# Nanobody variants against a Bacillota phosphoglycerate mutase

Target phosphoglycerate mutase: MRHGKAEPFQEGRADQDRELTAKGKKQSVMMADLALRWWPEGKTSLWASPYVRACQTAAFLEQTLDIETFHTHPAIAEGNLQGLYEEVLCKEKADIVCIVGHSPYLDQWAAKWTGTAVDFKTGSMALFEYDPYSGNEGSASLVLYLHPKAALFMK

Starting nanobody: QVQLVESGGGMVQPGGSLRLSCAASGFTFSDYLMSWVRRAPGKGPEWVSVILTSGELSSYADSVEGRFTISRDNAKNTLYLQMNSLKPEDTALYYCARIVYRRGRGGKSYWGQGTQVTVSS

A model of the two together, with the target as the first chain:
Amino acid sequence: MRHGKAEPFQEGRADQDRELTAKGKKQSVMMADLALRWWPEGKTSLWASPYVRACQTAAFLEQTLDIETFHTHPAIAEGNLQGLYEEVLCKEKADIVCIVGHSPYLDQWAAKWTGTAVDFKTGSMALFEYDPYSGNEGSASLVLYLHPKAALFMK
Amino acid sequence: QVQLVESGGGMVQPGGSLRLSCAASGFTFSDYLMSWVRRAPGKGPEWVSVILTSGELSSYADSVEGRFTISRDNAKNTLYLQMNSLKPEDTALYYCARIVYRRGRGGKSYWGQGTQVTVSS
């Protein structure tokens, strides 16, 4: 998942402390509510960028889906797929791993795993069938991509 | 037994304000995401607002954004809705709701009996 819409950069404020806008919070609520309908069976492990906007987005998902396992990892904010793979993805025992992060890194990771372009808008979600032991840093097939506007049409 | 009891409704002129309260009992209030839902005459239920368990994050329907404020007091097991700049379109029966978690703490959605808000000249 890419974090919801955030406040614009302001001089004198750290980028990592930028918060979701009212619209970004609404995107997060609507996408989490929609996720109740299609989220796969099994245990979820939730990983977010340590940036405030990603943690806020993840909190709506965590509490709506009642996810017990929520962590942050700096690799998600830094675009460090190798670090995330070595420390999390190849060791993860959960049935579902959910990543809340940023563009362009999510787009690059999705393209690497699937061989196809995925354009993450703010608040968008994608579901993959992921194999951590195939290829370099895993491989995947795209199952589902949901634009935030989908929550308006599917309600 | 889960109980949600709404109060604070009434008649008010356009542009006026009301504060709704919801007293919760029969469950651990602080563990649950809470919401307000309203039902206008001749219409189905409309989601108004939601607040996360700690109360630090909330969201609103477009129709009430900037006018309504949801809050919670986990020590008092109470949910609030501050309604400002009220419009005739806000006339409805307002319900306090505990949101259903499909994958966790379980249970069905619980609604109170509602409190009537009437905005009229």
């Amino acid at each position: 998942m890419r974090h919801g819409k955030a406040e614009p950069f302001q001089e004198g404020r750290a980028d990592q402390d930028r918060e979701l806008t009212a619209k970004g919070k609404k995107q997060s609520v609507m996408m989490a509510d929609l996720a109740l309908r299609w989220w796969p069976e099994g245990k979820t492990s939730l990983w977010a960028s340590p940036y405030v906007r990603a943690c806020q987005t993840a909190a709506f998902l965590e509490q709506t889906l009642d996810i017990e396992t929520f962590h942050t990892h700096p690799a998600i904010a830094e675009g460090n797929l190798q670090g995330l793979y070595e420390e999390v993805l190849c060791k993860e025992k959960a049935d579902i791993v959910c990543i809340v992060g940023h563009s362009p890194y999510l787009d690059q990771w999705a393209a690497k795993w699937t061989g196809t372009a995925v354009d993450f808008k703010t608040g968008s979600m994608a579901l993959f069938e992921y194999d951590p032991y195939s290829g370099n840093e895993g491989s995947a097939s795209l199952v589902l991509y949901l634009h935030p506007k989908a929550a308006l049409f599917m309600k | 037994q889960v109980q949600l009891v709404e109060s604070g409704g009434g008649m008010v002129q356009p542009g006026g304000s009301l504060r709704l309260s919801c007293a919760a009992s029969g469950f651990t209030f602080s563990d649950y995401l809470m919401s307000w839902v309203r039902r206008a005459p001749g219409k189905g239920p409309e989601w108004v607002s939601v607040i996360l368990t700690s109360g630090e994050l909330s969201s609103y329907a477009d129709s009430v954004e900037g006018r309504f404020t949801i809050s919670r007091d986990n020590a008092k097991n109470t949910l609030y809705l501050q309604m400002n700049s009220l419009k005739p379109e806000d006339t409805a029966l307002y319900y306090c709701a505990r949101i259903v978690y499909r994958r966790g703490r379980g249970g069905k959605s619980y609604w109170g009996q509602g409190t009537q808000v009437t905005v009229s000249s």

The target site is mostly helical. It offers hydrophobic Val29 and Phe60, basic Lys25 and Lys26, polar Gln63 and Thr64, and loops carrying Trp39 and Asp66. All changes are to the binder, and numbering runs sequentially along each chain, without an antibody scheme. Every structure and outcome here is a computed prediction, untested by experiment.

## Trial 1: tyrosine in place of Ser59

Problem: Ser59, in the binder's CDR2, rests against target Lys25 and Val29. Does tyrosine here disrupt association with the target?

Solution: Yes, predicted association is severely disrupted. No reliable pose emerges, perhaps because the ring is too bulky. The starting design remains the running best.

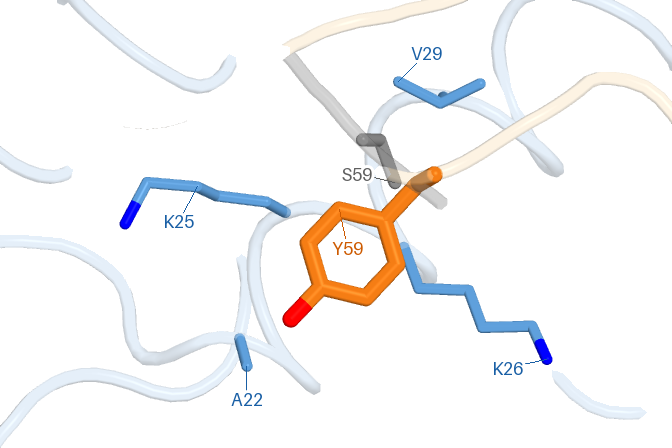
Tyrosine (orange) in place of Ser59 (gray), with target Ala22, Lys25, Lys26 and Val29 (blue). Throughout, dashed lines are the polar contacts of just the one model drawn; a bond that most other predictions lack is treated as absent in the text.

## Trial 2: lysine in place of Thr53

Problem: CDR2's Thr53 lies against target Gln63 and hydrogen-bonds to it through both backbone and side chain. Does lysine improve binding?

Solution: Yes, predicted binding improves greatly. Lysine gives up the side-chain hydrogen bond but keeps the other contacts and reaches target Asp66, forming a salt bridge that probably explains the gain. Lys53 is carried forward.

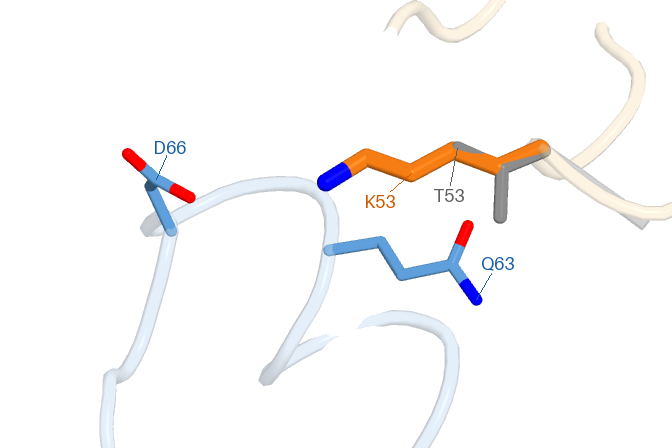
Lysine in place of Thr53, with target Gln63 and Asp66.

## Trial 3: asparagine in place of Lys53

Problem: Binder Lys53 engages target Gln63 and Asp66. Is binding better with asparagine, or not?

Solution: It is predicted to be worse. Asparagine adds a hydrogen bond to Gln63, which apparently cannot make up for the lost salt bridge. Lysine stays.

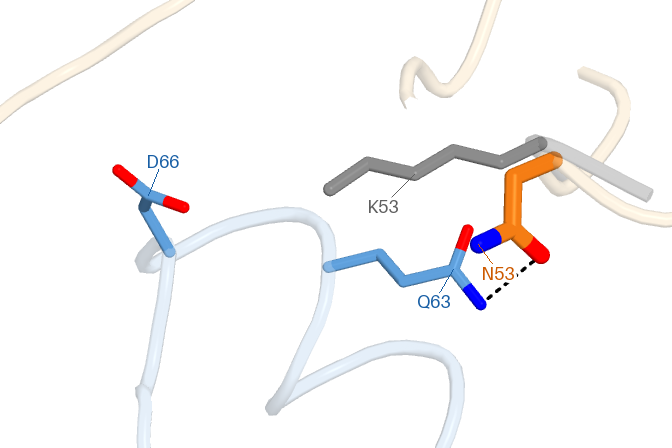
Asparagine in place of Lys53, with target Gln63 and Asp66.

## Trial 4: histidine in place of Leu33

Problem: Leu33, in CDR1, leans on target Gln63. Explain what histidine does to binding.

Solution: It sharply impairs predicted binding, so leucine stays. The nanobody cannot be placed with confidence; a rigid ring may fit this spot poorly.

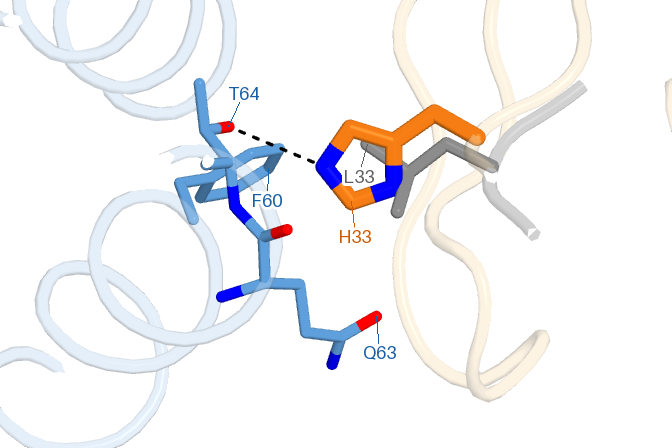
Histidine in place of Leu33, with target Phe60, Gln63 and Thr64.

## Trial 5: isoleucine in place of Val50, tryptophan in place of Leu52

Problem: In CDR2, Val50 touches target Val29, while Leu52 nestles against target Ala59, Phe60 and Gln63. Do these changes disrupt association?

Solution: Yes, modelled association suffers badly, and neither is kept. There is no dependable pose. Larger side chains may crowd the target's helices, though either change could be responsible.

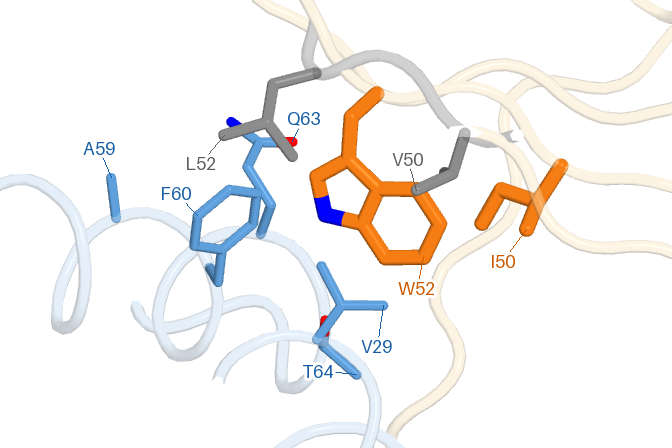
Isoleucine in place of Val50 and tryptophan in place of Leu52, with target Val29, Ala59, Phe60 and Gln63.

## Trial 6: aspartate in place of Glu56

Problem: In the running best, CDR2's Glu56 hydrogen-bonds to target Gln63. Does aspartate improve binding?

Solution: No, the prediction is roughly neutral, and glutamate stays. The shorter acid makes no lasting contact, suggesting that the bond matters little. Elsewhere, binder Trp47 meets target Val29, while binder Arg103 leaves target Trp39.

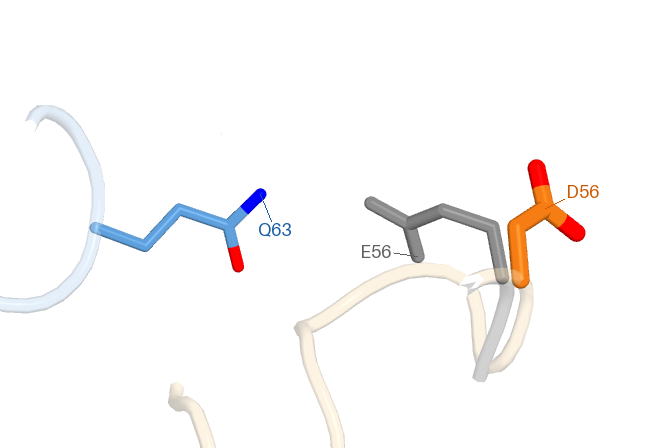
Aspartate in place of Glu56, with target Gln63.

## Trial 7: threonine in place of Lys53, serine in place of Arg105

Problem: Binder Lys53 and CDR3's Arg105 both form salt bridges with target Asp66. Is binding better after these changes, or not?

Solution: Predicted binding is far worse, and both are dropped. Thr53 hydrogen-bonds to target Gln63, Ser105 holds nothing steadily, and both bridges vanish. Trial 2 shows that threonine alone is costly, so serine's share is unknown.

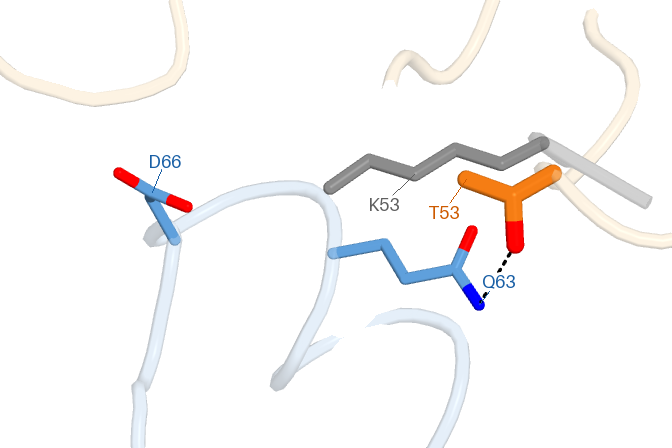
Threonine in place of Lys53, with target Gln63 and Asp66.

## Trial 8: asparagine in place of Gly104

Problem: Gly104, in CDR3, has no persistent contact with the target. Explain what asparagine does to binding.

Solution: It leaves computed binding about the same. Asparagine finds no steady partner either, and a new hydrogen bond from binder Arg103 to the backbone of target Leu36 brings no evident benefit. Glycine stays.

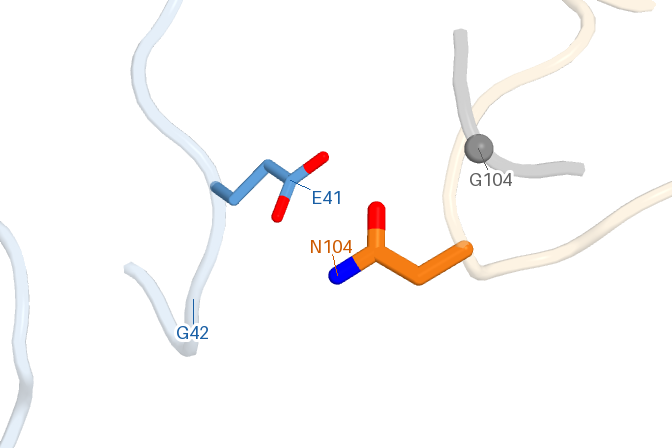
Asparagine in place of Gly104, with target Glu41 and Gly42.

## Trial 9: leucine in place of both Lys53 and Ser59

Problem: Binder Lys53 holds target Gln63 and Asp66, and binder Ser59 touches target Lys25 and Val29. Do two leucines disrupt association?

Solution: Yes, association is predicted to be heavily disrupted, and neither is kept. Without a trustworthy pose, lost charge at 53 and added bulk at 59 are both plausible causes.

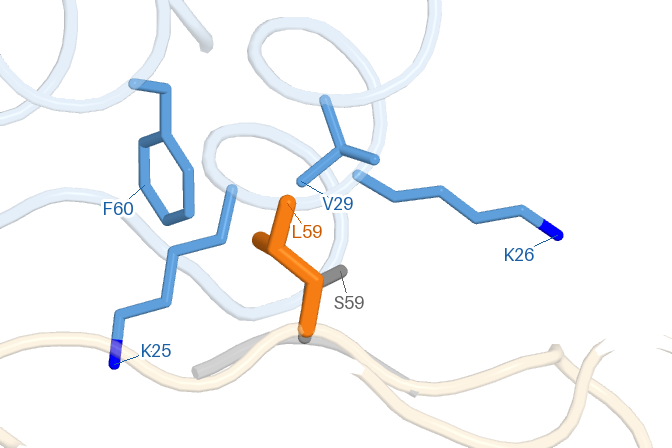
Leucine in place of Ser59, overlaid on the earlier design's pose, with target Lys25, Lys26, Val29 and Phe60.

## Trial 10: tyrosine in place of Ser59, leucine in place of Tyr101

Problem: Binder Ser59 meets target Lys25 and Val29, while CDR3's Tyr101 currently rests on target Leu36. Does this pair of changes improve binding?

Solution: No, it makes predicted binding much worse and is discarded. Tyr59 adds target Lys26 to its contacts, and Leu101 lies against target Asp66. Binder Trp47 and Arg102 gain contacts, but binder Val50 loses target Val29, suggesting a shifted fit. Given trial 1, Tyr59 may be enough to explain the loss.

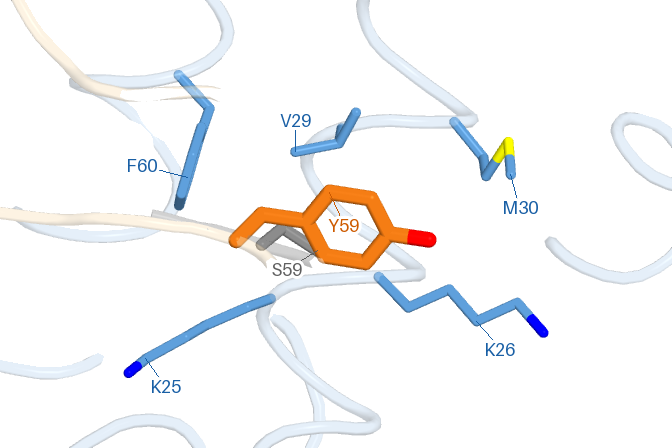
Tyrosine in place of Ser59, with target Lys25, Lys26, Val29, Met30 and Phe60.

## Trial 11: glycine in place of Tyr101

Problem: Binder Tyr101 sits against target Leu36. Is binding better with its side chain removed, or not?

Solution: Better, yes, in the prediction. Glycine only grazes target Leu36, Thr64 and Asp66, but neighboring binder Arg102 gains a backbone hydrogen bond to Asp66. A smaller, more flexible residue may let CDR3 settle more favorably. Gly101 joins the running best.

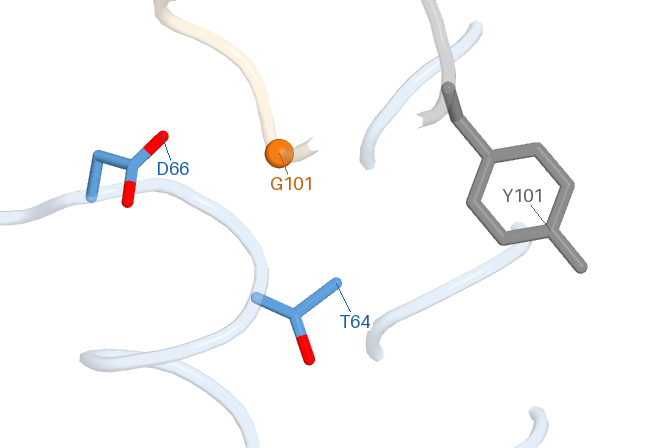
Glycine in place of Tyr101, the old binder overlaid on the new pose, with target Thr64 and Asp66.

## Trial 12: glutamine in place of Ser59

Problem: Binder Ser59 now touches only target Lys25. Explain what glutamine does to binding.

Solution: It impairs modelled binding, although it reaches target Lys25, Lys26 and Val29. As with tyrosine, the extra size probably costs more than the contacts return. Serine stays.

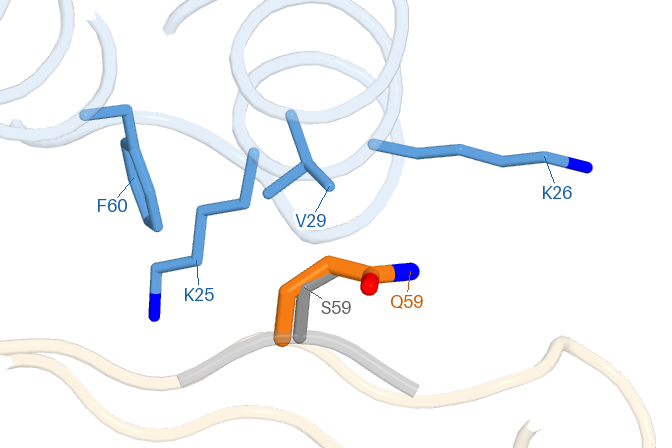
Glutamine in place of Ser59, with target Lys25, Lys26, Val29 and Phe60.

## Trial 13: threonine in place of Lys53

Problem: Binder Lys53 still engages target Gln63 and Asp66. With Gly101 in the binder, does threonine disrupt association?

Solution: Yes, predicted association is strongly disrupted, so lysine stays. Threonine adds a hydrogen bond to Gln63, but binder Glu56 loses its own, and the salt bridge disappears. The bridge is probably the greater loss.

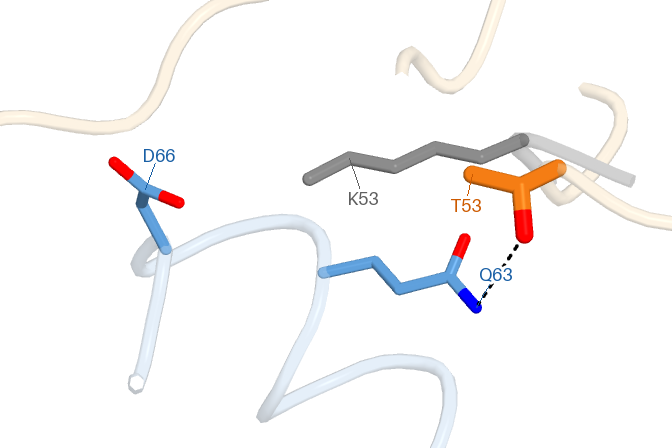
Threonine in place of Lys53, with target Gln63 and Asp66.

## Trial 14: lysine in place of Leu33, threonine in place of Ser58

Problem: Binder Leu33 contacts target Gln63, and CDR2's Ser58 just brushes target Lys25 and Phe60. Do these changes improve binding?

Solution: Yes, predicted binding improves, and both are carried forward. Lys33 stretches across target Gln63 and Thr64, while Thr58 remains peripheral. Binder Val100 now meets target Asp66, and binder Gly101 forms a backbone-to-backbone hydrogen bond with Thr64. The binder loses Lys53's salt bridge, Glu56's hydrogen bond and Arg102's bond to Asp66. A closer fit around Thr64 may outweigh these losses, but neither change can be credited alone.

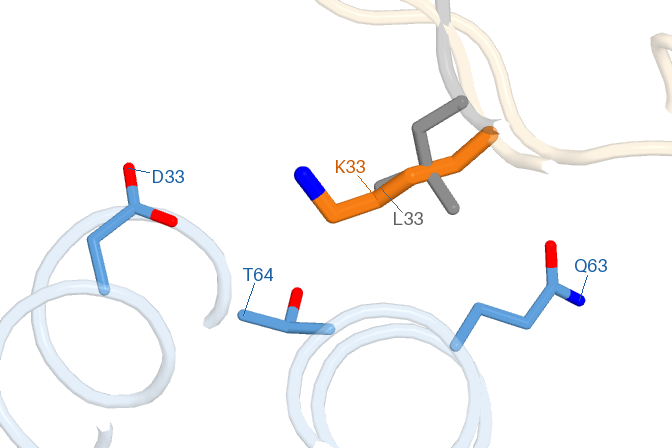
Lysine in place of Leu33, with target Asp33, Gln63 and Thr64.

## Trial 15: phenylalanine in place of Val50, asparagine in place of Lys53

Problem: Binder Val50 touches target Val29, and binder Lys53 retains its packing and backbone hydrogen bond with target Gln63. Is binding better after these changes, or not?

Solution: It is computed to be far worse, and neither is kept. No convincing pose appears. Phenylalanine may crowd Val29, but asparagine is also unfavorable in trial 3, so the cause is unresolved.

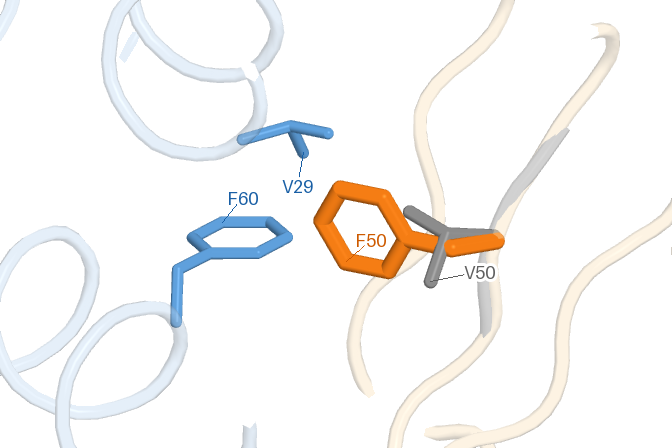
Phenylalanine in place of Val50, overlaid on the earlier design's pose, with target Val29 and Phe60.

## Trial 16: serine in place of Lys53, isoleucine in place of Leu57

Problem: Binder Lys53 lies along target Gln63, and CDR2's Leu57 covers target Gln56 and Phe60. Explain what these changes do to binding.

Solution: They greatly impair predicted binding and are dropped. Serine hydrogen-bonds to Gln63 but loses the packing there, while isoleucine keeps leucine's partners. Lysine's length or charge may matter even without a salt bridge, though isoleucine's different branching could also contribute.

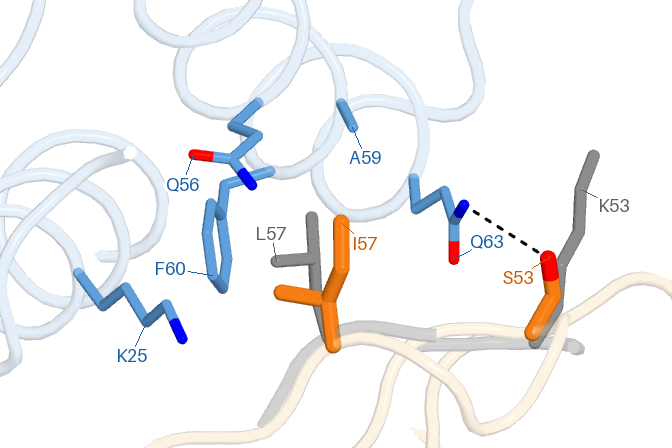
Serine in place of Lys53 and isoleucine in place of Leu57, with target Gln56, Phe60 and Gln63.

## The best design

The design from trial 14 is best overall. It carries Lys33, Lys53, Thr58 and Gly101, and is predicted to bind far better than the start, with a confidently modelled interface.

Final nanobody: QVQLVESGGGMVQPGGSLRLSCAASGFTFSDYKMSWVRRAPGKGPEWVSVILKSGELTSYADSVEGRFTISRDNAKNTLYLQMNSLKPEDTALYYCARIVGRRGRGGKSYWGQGTQVTVSS

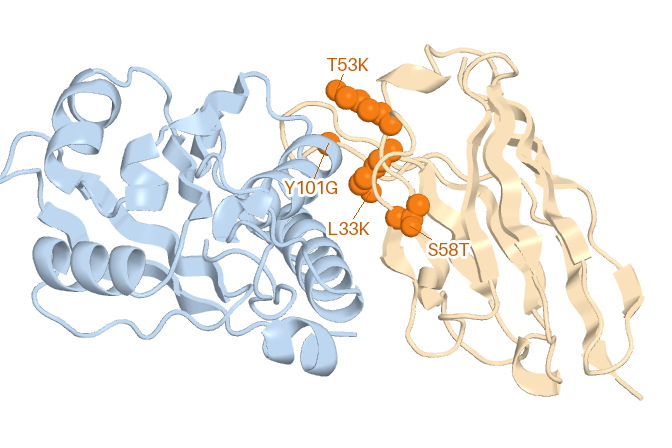
The final complex, target pale blue and binder pale orange, with side chains that differ from the start as orange spheres.

## What this target wants from a binder

The predictions favor an aliphatic CDR2 core: binder Val50 against target Val29, and binder Leu52 and Leu57 around target Phe60. In the framework, Trp47 also covers target Val29, and Asp62 pairs with target Lys26.

At binder position 53, they favor long, positively charged lysine beside target Gln63 and Asp66. Position 59 does best with small serine, and position 33 suits a flexible chain, with lysine tested only alongside Thr58. In CDR3, glycine is favored at 101, where its backbone meets target Thr64, while binder Arg102 reaches target Trp39, Gly42 and Leu65.

The predictions argue against short neutral residues at 53, larger residues at 59 and histidine at 33. Enlarging 50 or 52 also looks risky, though that evidence comes only from paired changes.